User: The target is a Streptococcus phage protein, or perhaps one domain of it: MHDSIENWEQAPKHAHSTMNNLLLKAVTDRNAKQLREERGGYNGIDSLTSDELEQYQAFEDMVIAMIGLNMSYQEIKAMAFRNKKTRQRSA

The starting binder is a nanobody: QVQLQESGGGLVQPGGSLRLSCAASGDISGFPALGWYRQSPGKQRELVATIILDGTSRHVYSVKGRFTISRENAKNAWYLQMNSLKPEDTGVYYCHAFSVLVPSSWGQGTQVTVSS

The two are predicted to dock like this:
Amino acid sequence: MHDSIENWEQAPKHAHSTMNNLLLKAVTDRNAKQLREERGGYNGIDSLTSDELEQYQAFEDMVIAMIGLNMSYQEIKAMAFRNKKTRQRSA
Amino acid sequence: QVQLQESGGGLVQPGGSLRLSCAASGDISGFPALGWYRQSPGKQRELVATIILDGTSRHVYSVKGRFTISRENAKNAWYLQMNSLKPEDTGVYYCHAFSVLVPSSWGQGTQVTVSS
């Protein structure tokens, strides 16, 4: 993901930490600080279960692809965080 | 994990059109992102277009204005309309359904060949 961020025109401020926390929050409902406090470790990623790590890596691959399409942080965030109540209605 | 089946590929002359379809074995309305990738011989698979739940769609720069992704949740399907095809669009096209909660799904691919 680091190389993708370097070429991303629409990168958010503090893009590396922002995107790492986006991935962690989407997979675990926790950011890196919360994971360190609750599970130990250095960076949150090192405390993920095998299933969580697989989900993290799959999501990271999708985010890299979306950055390659020059999608914004807000569009990627909208993709990452589902709203089931909104999806249940045919407006 | 849903199963995906691509269709609509073929041989077409430069400037022609094709419409690719992806049929899913189950409900696609909950997938955060649906997409089309392509792989030319000797190259890495690249994301060509994606559509997310709010209806936002994005396309790689090389196909902007020529390709359009769309989805039909009621039919468990999504599409890639490909217009003004060029020889460099030749490749195997794969549909892809992304979810954070379950493993991603890929189709087996459909060949698109643009040649005079």
């Amino acid at each position: 993901m680091h190389d993708s961020i370097e070429n991303w025109e629409q990168a958010p401020k503090h893009a590396h930490s922002t995107m790492n926390n986006l991935l962690l929050k989407a997979v675990t409902d926790r950011n890196a600080k919360q994971l360190r406090e609750e599970r130990g470790g250095y960076n949150g990623i090192d405390s993920l279960t095998s299933d969580e790590l697989e989900q993290y890596q799959a999501f990271e691959d999708m985010v890299i692809a979306m950055i390659g399409l020059n999608m914004s942080y807000q569009e990627i965030k909208a993709m990452a965080f589902r709203n089931k109540k909104t999806r249940q209605r045919s407006a | 994990q849903v199963q995906l089946q691509e269709s609509g590929g073929g041989l077409v002359q430069p400037g022609g059109s094709l419409r690719l379809s992806c049929a899913a074995s189950g409900d696609i309305s909950g997938f955060p992102a649906l997409g089309w990738y392509r792989q030319s011989p000797g190259k890495q698979r690249e994301l060509v277009a994606t559509i997310i739940l709010d209806g936002t769609s994005r396309h790689v720069y090389s196909v902007k204005g020529r390709f359009t992704i769309s989805r039909e949740n009621a039919k468990n399907a999504w599409y890639l309309q490909m217009n003004s095809l060029k020889p460099e669009d030749t490749g195997v096209y794969y549909c892809h359904a992304f979810s954070v909660l379950v493993p991603s799904s890929w189709g087996q691919g459909t060949q698109v060949t643009v040649s005079s």

How does it sit?

Advisor: Numbering each chain sequentially, it lies on a largely hydrophobic, helical surface. In CDR3, Phe98 touches target Phe59, Met62 and Met79, and Val100 touches Phe59. Pro32 in CDR1 and Ile52 in CDR2 meet Met79, framework Leu47 and Val60 cover Leu69, and Arg58 forms a salt bridge with target Glu75. All structures and binding changes here are computed, not measured. Each variant is compared with its parent, the best design so far.

User: What happens with glutamine in place of Leu53, a CDR2 residue without a steady partner, and tryptophan in place of Phe98?

Advisor: The modelled interface deteriorates sharply, and no reliable pose emerges. Tryptophan may be too bulky for the site, though both mutations could contribute.

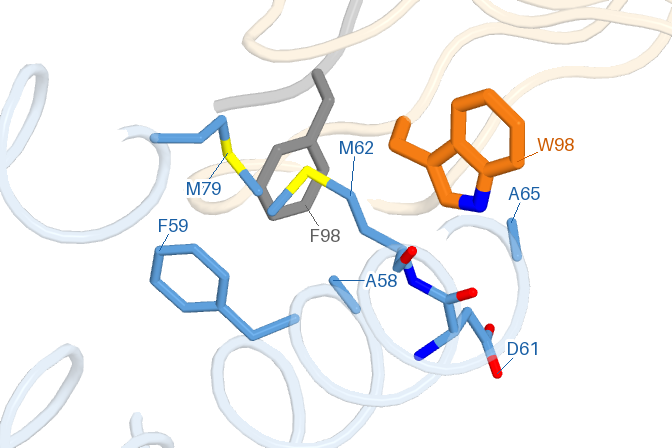
Tryptophan in place of Phe98 near Phe59, Met62 and Met79, with the old side chain gray, the new orange and target residues blue. The close-ups each come from a single predicted structure, whose polar contacts are dashed; the text follows the consensus of the predictions, so the two can differ.

User: And leucine in place of Phe98, with valine in place of Leu101, which grazes target Gln55 from CDR3?

Advisor: A much weaker binder is expected, again without a dependable pose. Leucine is hydrophobic but may fill the site less well than a flat ring.

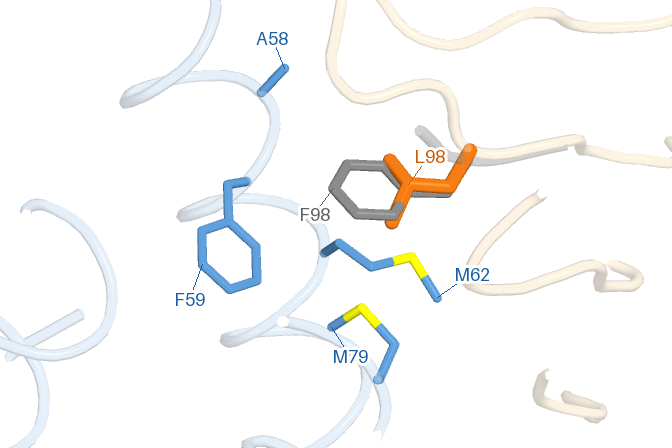
Leucine in place of Phe98, overlaid on the parent's pose, near Phe59, Met62 and Met79.

User: What about serine in place of Leu53, valine in place of Phe98 and asparagine in place of Leu101?

Advisor: The modelled interface is far poorer and its placement uncertain. Short, branched valine probably cannot span the ring's contacts, but the mutations cannot be separated.

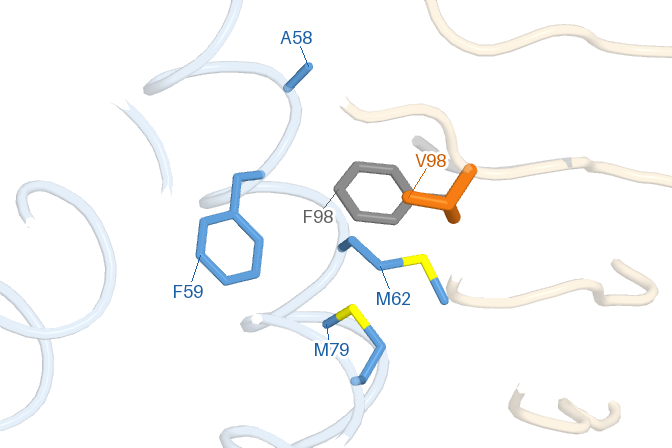
Valine in place of Phe98, overlaid on the parent's pose, near Phe59, Met62 and Met79.

User: Methionine in place of Phe98, alone?

Advisor: The expected binder is much weaker, with no trustworthy pose. This isolates position 98: a flexible hydrophobic chain apparently cannot replace the rigid ring against the target's methionines and Phe59.

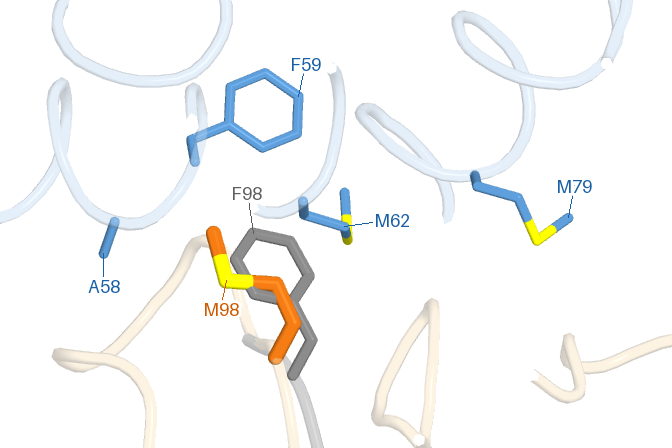
Methionine in place of Phe98, near Phe59, Met62 and Met79.

User: How about arginine in place of Gly30, which has no steady contact in CDR1, and tryptophan in place of Thr50, a CDR2 residue against target Met71?

Advisor: The modelled interface deteriorates severely and the pose is unresolved. Tryptophan could crowd the surface, or losing glycine could strain the loop.

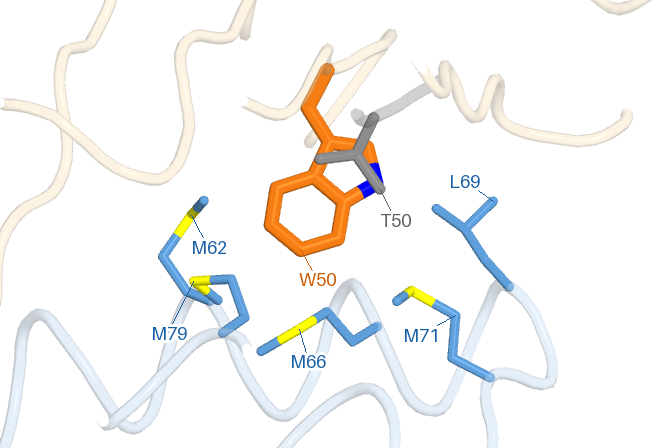
Tryptophan in place of Thr50, near Met66, Leu69 and Met71.

User: Suppose we put leucine in place of Ile52, against target Met79, and glutamine in place of Ser104, which lacks a steady partner in CDR3.

Advisor: The modelled interface improves, and this becomes the parent. Leu52 retains Met79, Gln104 brushes target Ala58, and binder Thr56 loses its contact with Glu75. Leucine's different branching may fit better, but the contacts offer no clear explanation.

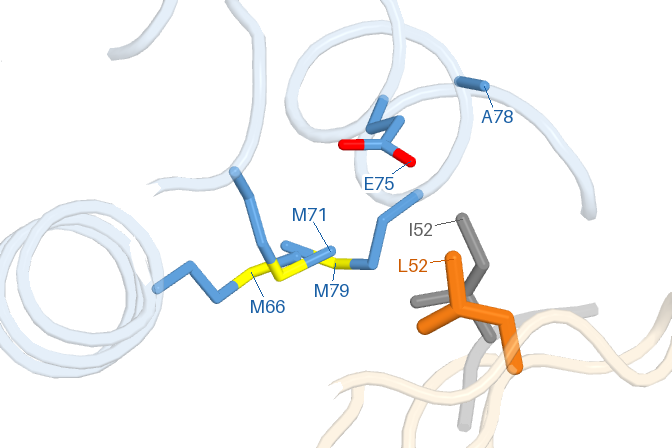
Leucine in place of Ile52, near Met66, Met71 and Met79.

User: CDR2's Arg58 lies against target Leu69 and Met71 while pairing with Glu75. What does phenylalanine in place of Arg58 do?

Advisor: Predicted binding is essentially unchanged, so the parent stays. The ring touches the same residues without the salt bridge, and binder Val100 gains target Val27. Hydrophobic packing may compensate for the lost charge pair.

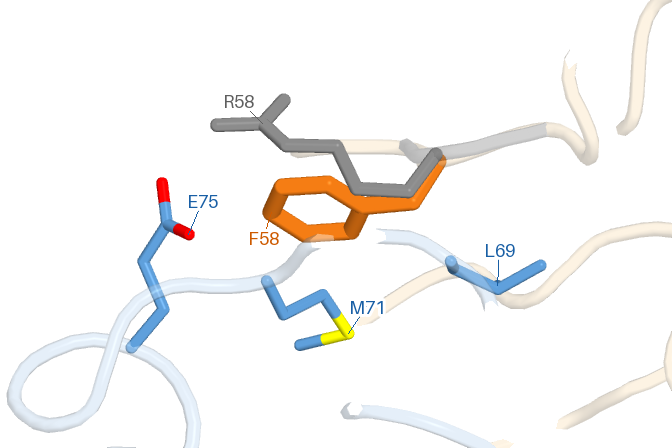
Phenylalanine in place of Arg58, near Leu69, Met71 and Glu75.

User: Take leucine in place of Phe31, isoleucine in place of Val100 and phenylalanine in place of Leu101. In the parent, these respectively graze target Asn83, touch Phe59 and touch Arg87.

Advisor: This is expected to be a much weaker binder. Leu31 has no steady partner, while Ile100 and Phe101 keep the old contacts and add Asn83. The contacts do not explain the loss, and having more need not mean a better fit.

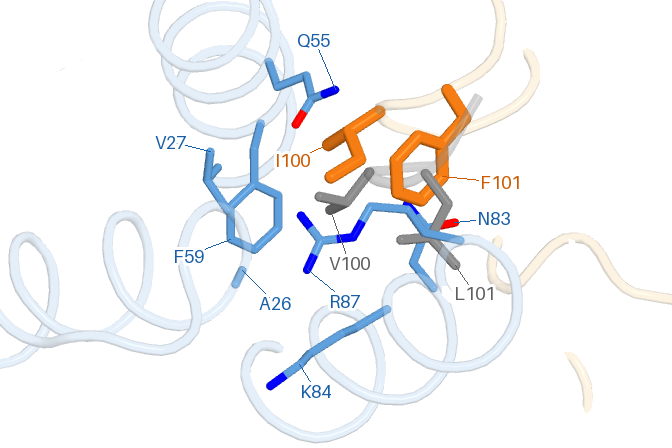
Isoleucine in place of Val100 and phenylalanine in place of Leu101, near Phe59, Asn83 and Arg87.

User: And glutamine in place of Pro32, which rests on target Met79?

Advisor: A stronger binder is expected, and Gln32 is carried forward. It keeps Met79 and hydrogen-bonds to the backbone of target Ala80, while binder Val100's backbone bonds to Gln55. Unlike proline, glutamine can donate hydrogen bonds, which likely suits the exposed backbone where this helix ends.

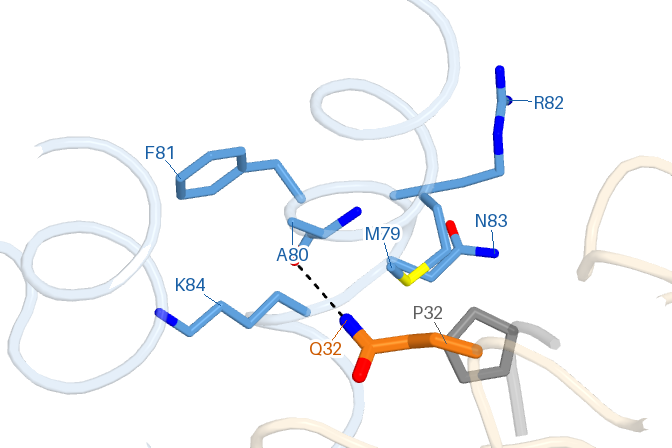
Glutamine in place of Pro32, near Met79, Ala80 and Arg82.

User: What about phenylalanine in place of Asp27, free of steady contacts in CDR1, tyrosine in place of Phe98, which now also touches target Ala58, and tyrosine in place of Leu101, against Arg87?

Advisor: The modelled interface deteriorates. Phe27 finds no partner, Tyr98 keeps the ring's contacts, and Tyr101 moves to target Lys84. Binder Val100 trades Phe59 for Ala26, suggesting the bulkier residues displace CDR3.

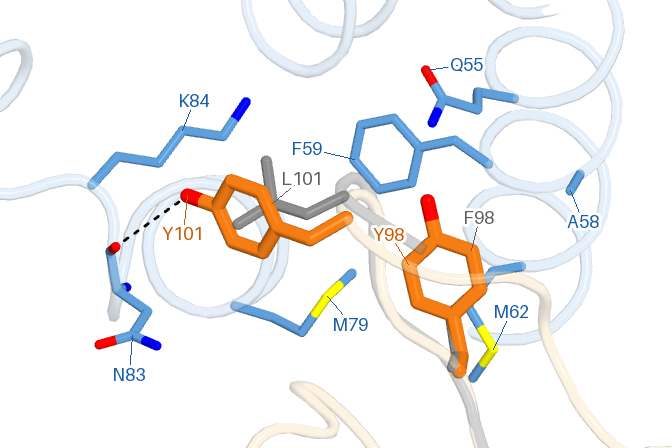
Tyrosines in place of Phe98 and Leu101, near Phe59, Met62, Met79 and Lys84.

User: Consider serine in place of Thr50, asparagine in place of Asp54 and alanine in place of Phe98. Thr50 skims target Met62, Met66, Leu69 and Met71, and CDR2's Asp54 forms a salt bridge with Arg82.

Advisor: Expected binding is far weaker, and the pose shifts. Ser50 bonds to target Leu69's backbone, Asn54 loses Arg82, and Ala98 sits against Ala65 and Met66. Gln32's bond to Ala80 and Leu52's contact with Met79 disappear. Removing both ring and charge plausibly unseats the binder.

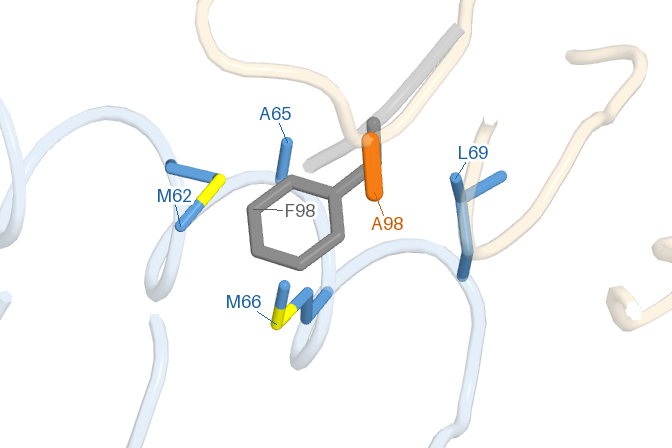
Alanine in place of Phe98, with the parent overlaid on the new pose, near Met62, Ala65 and Met66.

User: Tyrosine in place of Phe98, with valine in place of Gln104, which brushes target Ala58?

Advisor: The modelled interface deteriorates greatly. Tyr98 loses target Met79, Val104 has no steady partner, and Val100 again leaves Phe59. That loss accompanies both Tyr98 variants, hinting that the hydroxyl fits poorly, though neither isolates it.

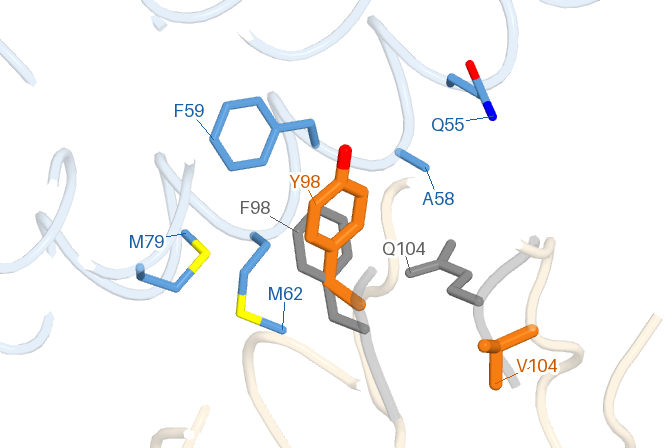
Tyrosine in place of Phe98 and valine in place of Gln104, near Ala58, Phe59, Met62 and Met79.

User: How about valine in place of Gly30, arginine in place of Ala33 and lysine in place of Arg58? Ala33, in CDR1, lightly touches target Met62, Met66 and Met79.

Advisor: A far weaker binder is expected, with no credible pose. Burying a long, charged arginine among methionines is a plausible cause, but the other mutations may matter too.

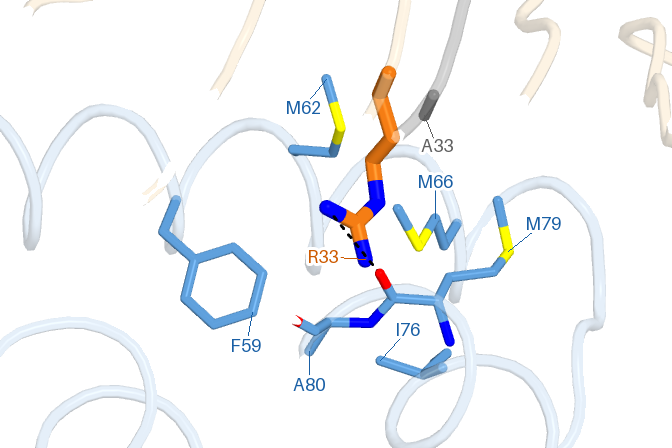
Arginine in place of Ala33, near Met62, Met66 and Met79.

User: What of tyrosine in place of Leu52, on target Met79, and tyrosine in place of Asp54, paired with Arg82?

Advisor: The modelled interface suffers a large decline. Tyr52 adds target Met66 and Met71, and Tyr54 touches Met79 and Arg82 without a salt bridge. Framework Leu47 loses Ala65 and Val60 loses Leu69, so the rings may pry that side away.

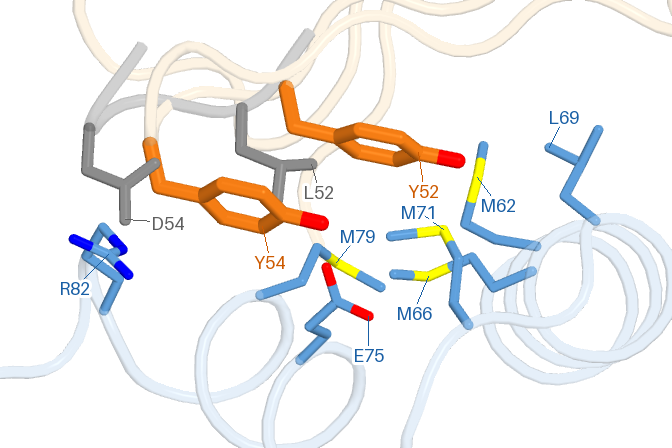
Tyrosines in place of Leu52 and Asp54, near Met66, Met71, Met79 and Arg82.

User: And aspartate in place of Leu53, now against target Arg82, with arginine in place of Val102, which grazes Gln55 from CDR3?

Advisor: This variant is expected to be a stronger binder and becomes the parent. Asp53 forms a salt bridge with Arg82, and Arg102 brushes target Gln88. Val100 gains Ala26 and Val27 but loses its bond to Gln55. Polar side chains may suit the target's polar tail, though neither mutation is isolated.

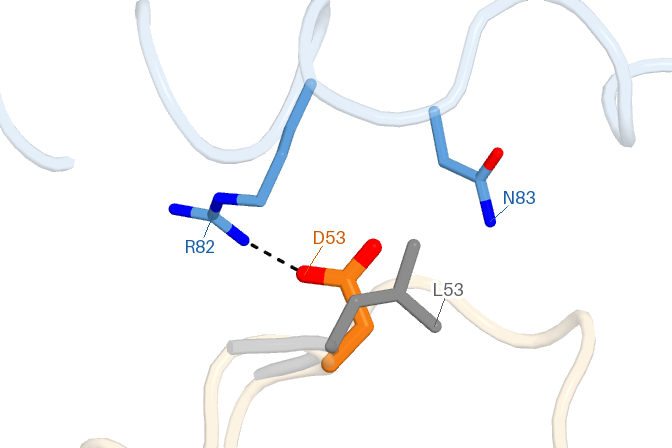
Aspartate in place of Leu53, near Arg82 and Asn83.

User: Glycine in place of Thr50, which skims target Met62, Leu69 and Met71?

Advisor: The modelled interface deteriorates. Gly50 only grazes Leu69, and framework Tyr37 loses target Ala65, although Leu52 and Arg58 gain nearby contacts. Threonine probably fills a small space or steadies its strand.

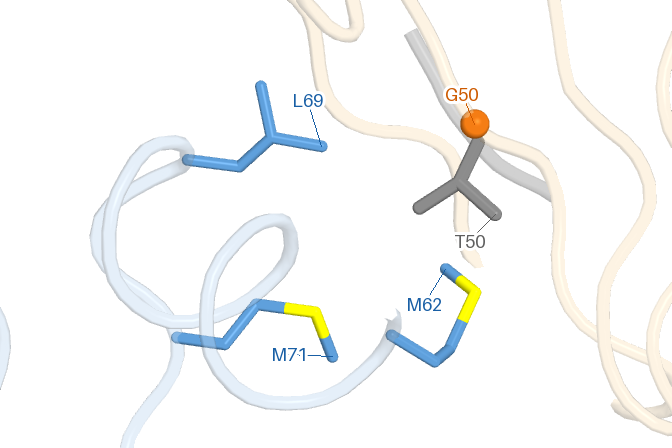
Glycine in place of Thr50, near Met62, Leu69 and Met71.

User: What about glutamine in place of Phe31, now without a steady partner, serine in place of Asp53, paired with target Arg82, and asparagine in place of His59, which grazes Leu69 from CDR2?

Advisor: The modelled interface improves, and all three are kept. Gln31 has no steady contact, Asn59 still grazes Leu69, and Ser53 only brushes Arg82 and Asn83, so that salt bridge appears dispensable. Gln32 adds packing against target Ala80 and a bond to Arg82's backbone, and Thr50 settles on Leu69. The benefit may therefore be indirect.

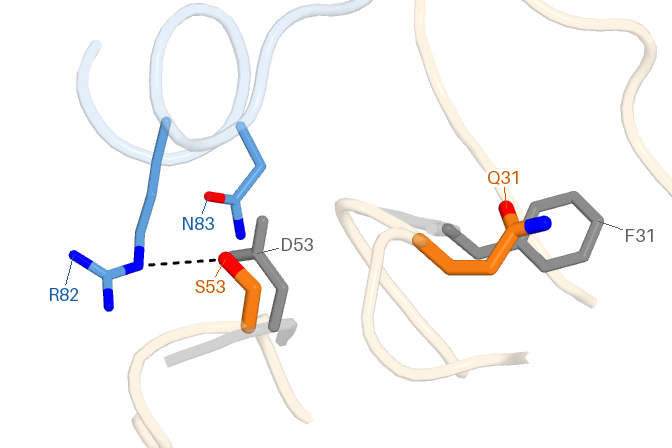
Serine in place of Asp53 and glutamine in place of Phe31, near Arg82 and Asn83.

User: Which design is best overall?

Advisor: That latest variant, expected to be a much stronger binder than the start: QVQLQESGGGLVQPGGSLRLSCAASGDISGQQALGWYRQSPGKQRELVATILSDGTSRNVYSVKGRFTISRENAKNAWYLQMNSLKPEDTGVYYCHAFSVLRPQSWGQGTQVTVSS

It carries Gln31, Gln32, Leu52, Ser53, Asn59, Arg102 and Gln104.

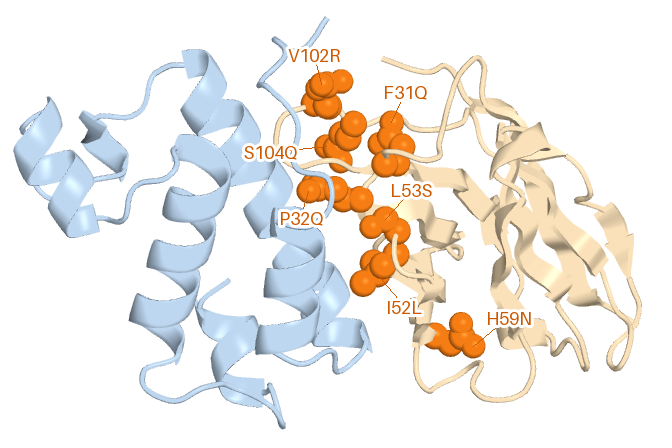
The final complex, with the target pale blue, the binder pale orange and side chains that differ from the start as orange spheres.

User: What does this target want from a binder?

Advisor: The predictions favor phenylalanine at binder position 98, against target Ala58, Phe59, Met62 and Met79, with moderately sized hydrophobic residues around it: Leu52 on the methionines, Val100 on Phe59, and Leu47 and Val60 on Leu69. Position 58 accepts arginine or phenylalanine.

At the edge, they favor hydrogen bonds to the target's backbone. Gln32 reaches Met79, Ala80 and Arg82, while Leu101 and Arg102 bond to the tail at Gln88 and Thr86.

They disfavor replacing Phe98 or stripping Thr50 to glycine. Less certainly, since those mutations come in groups, they argue against bulky residues at 33, 50 and 52, and against giving up Gly30 or Asp54.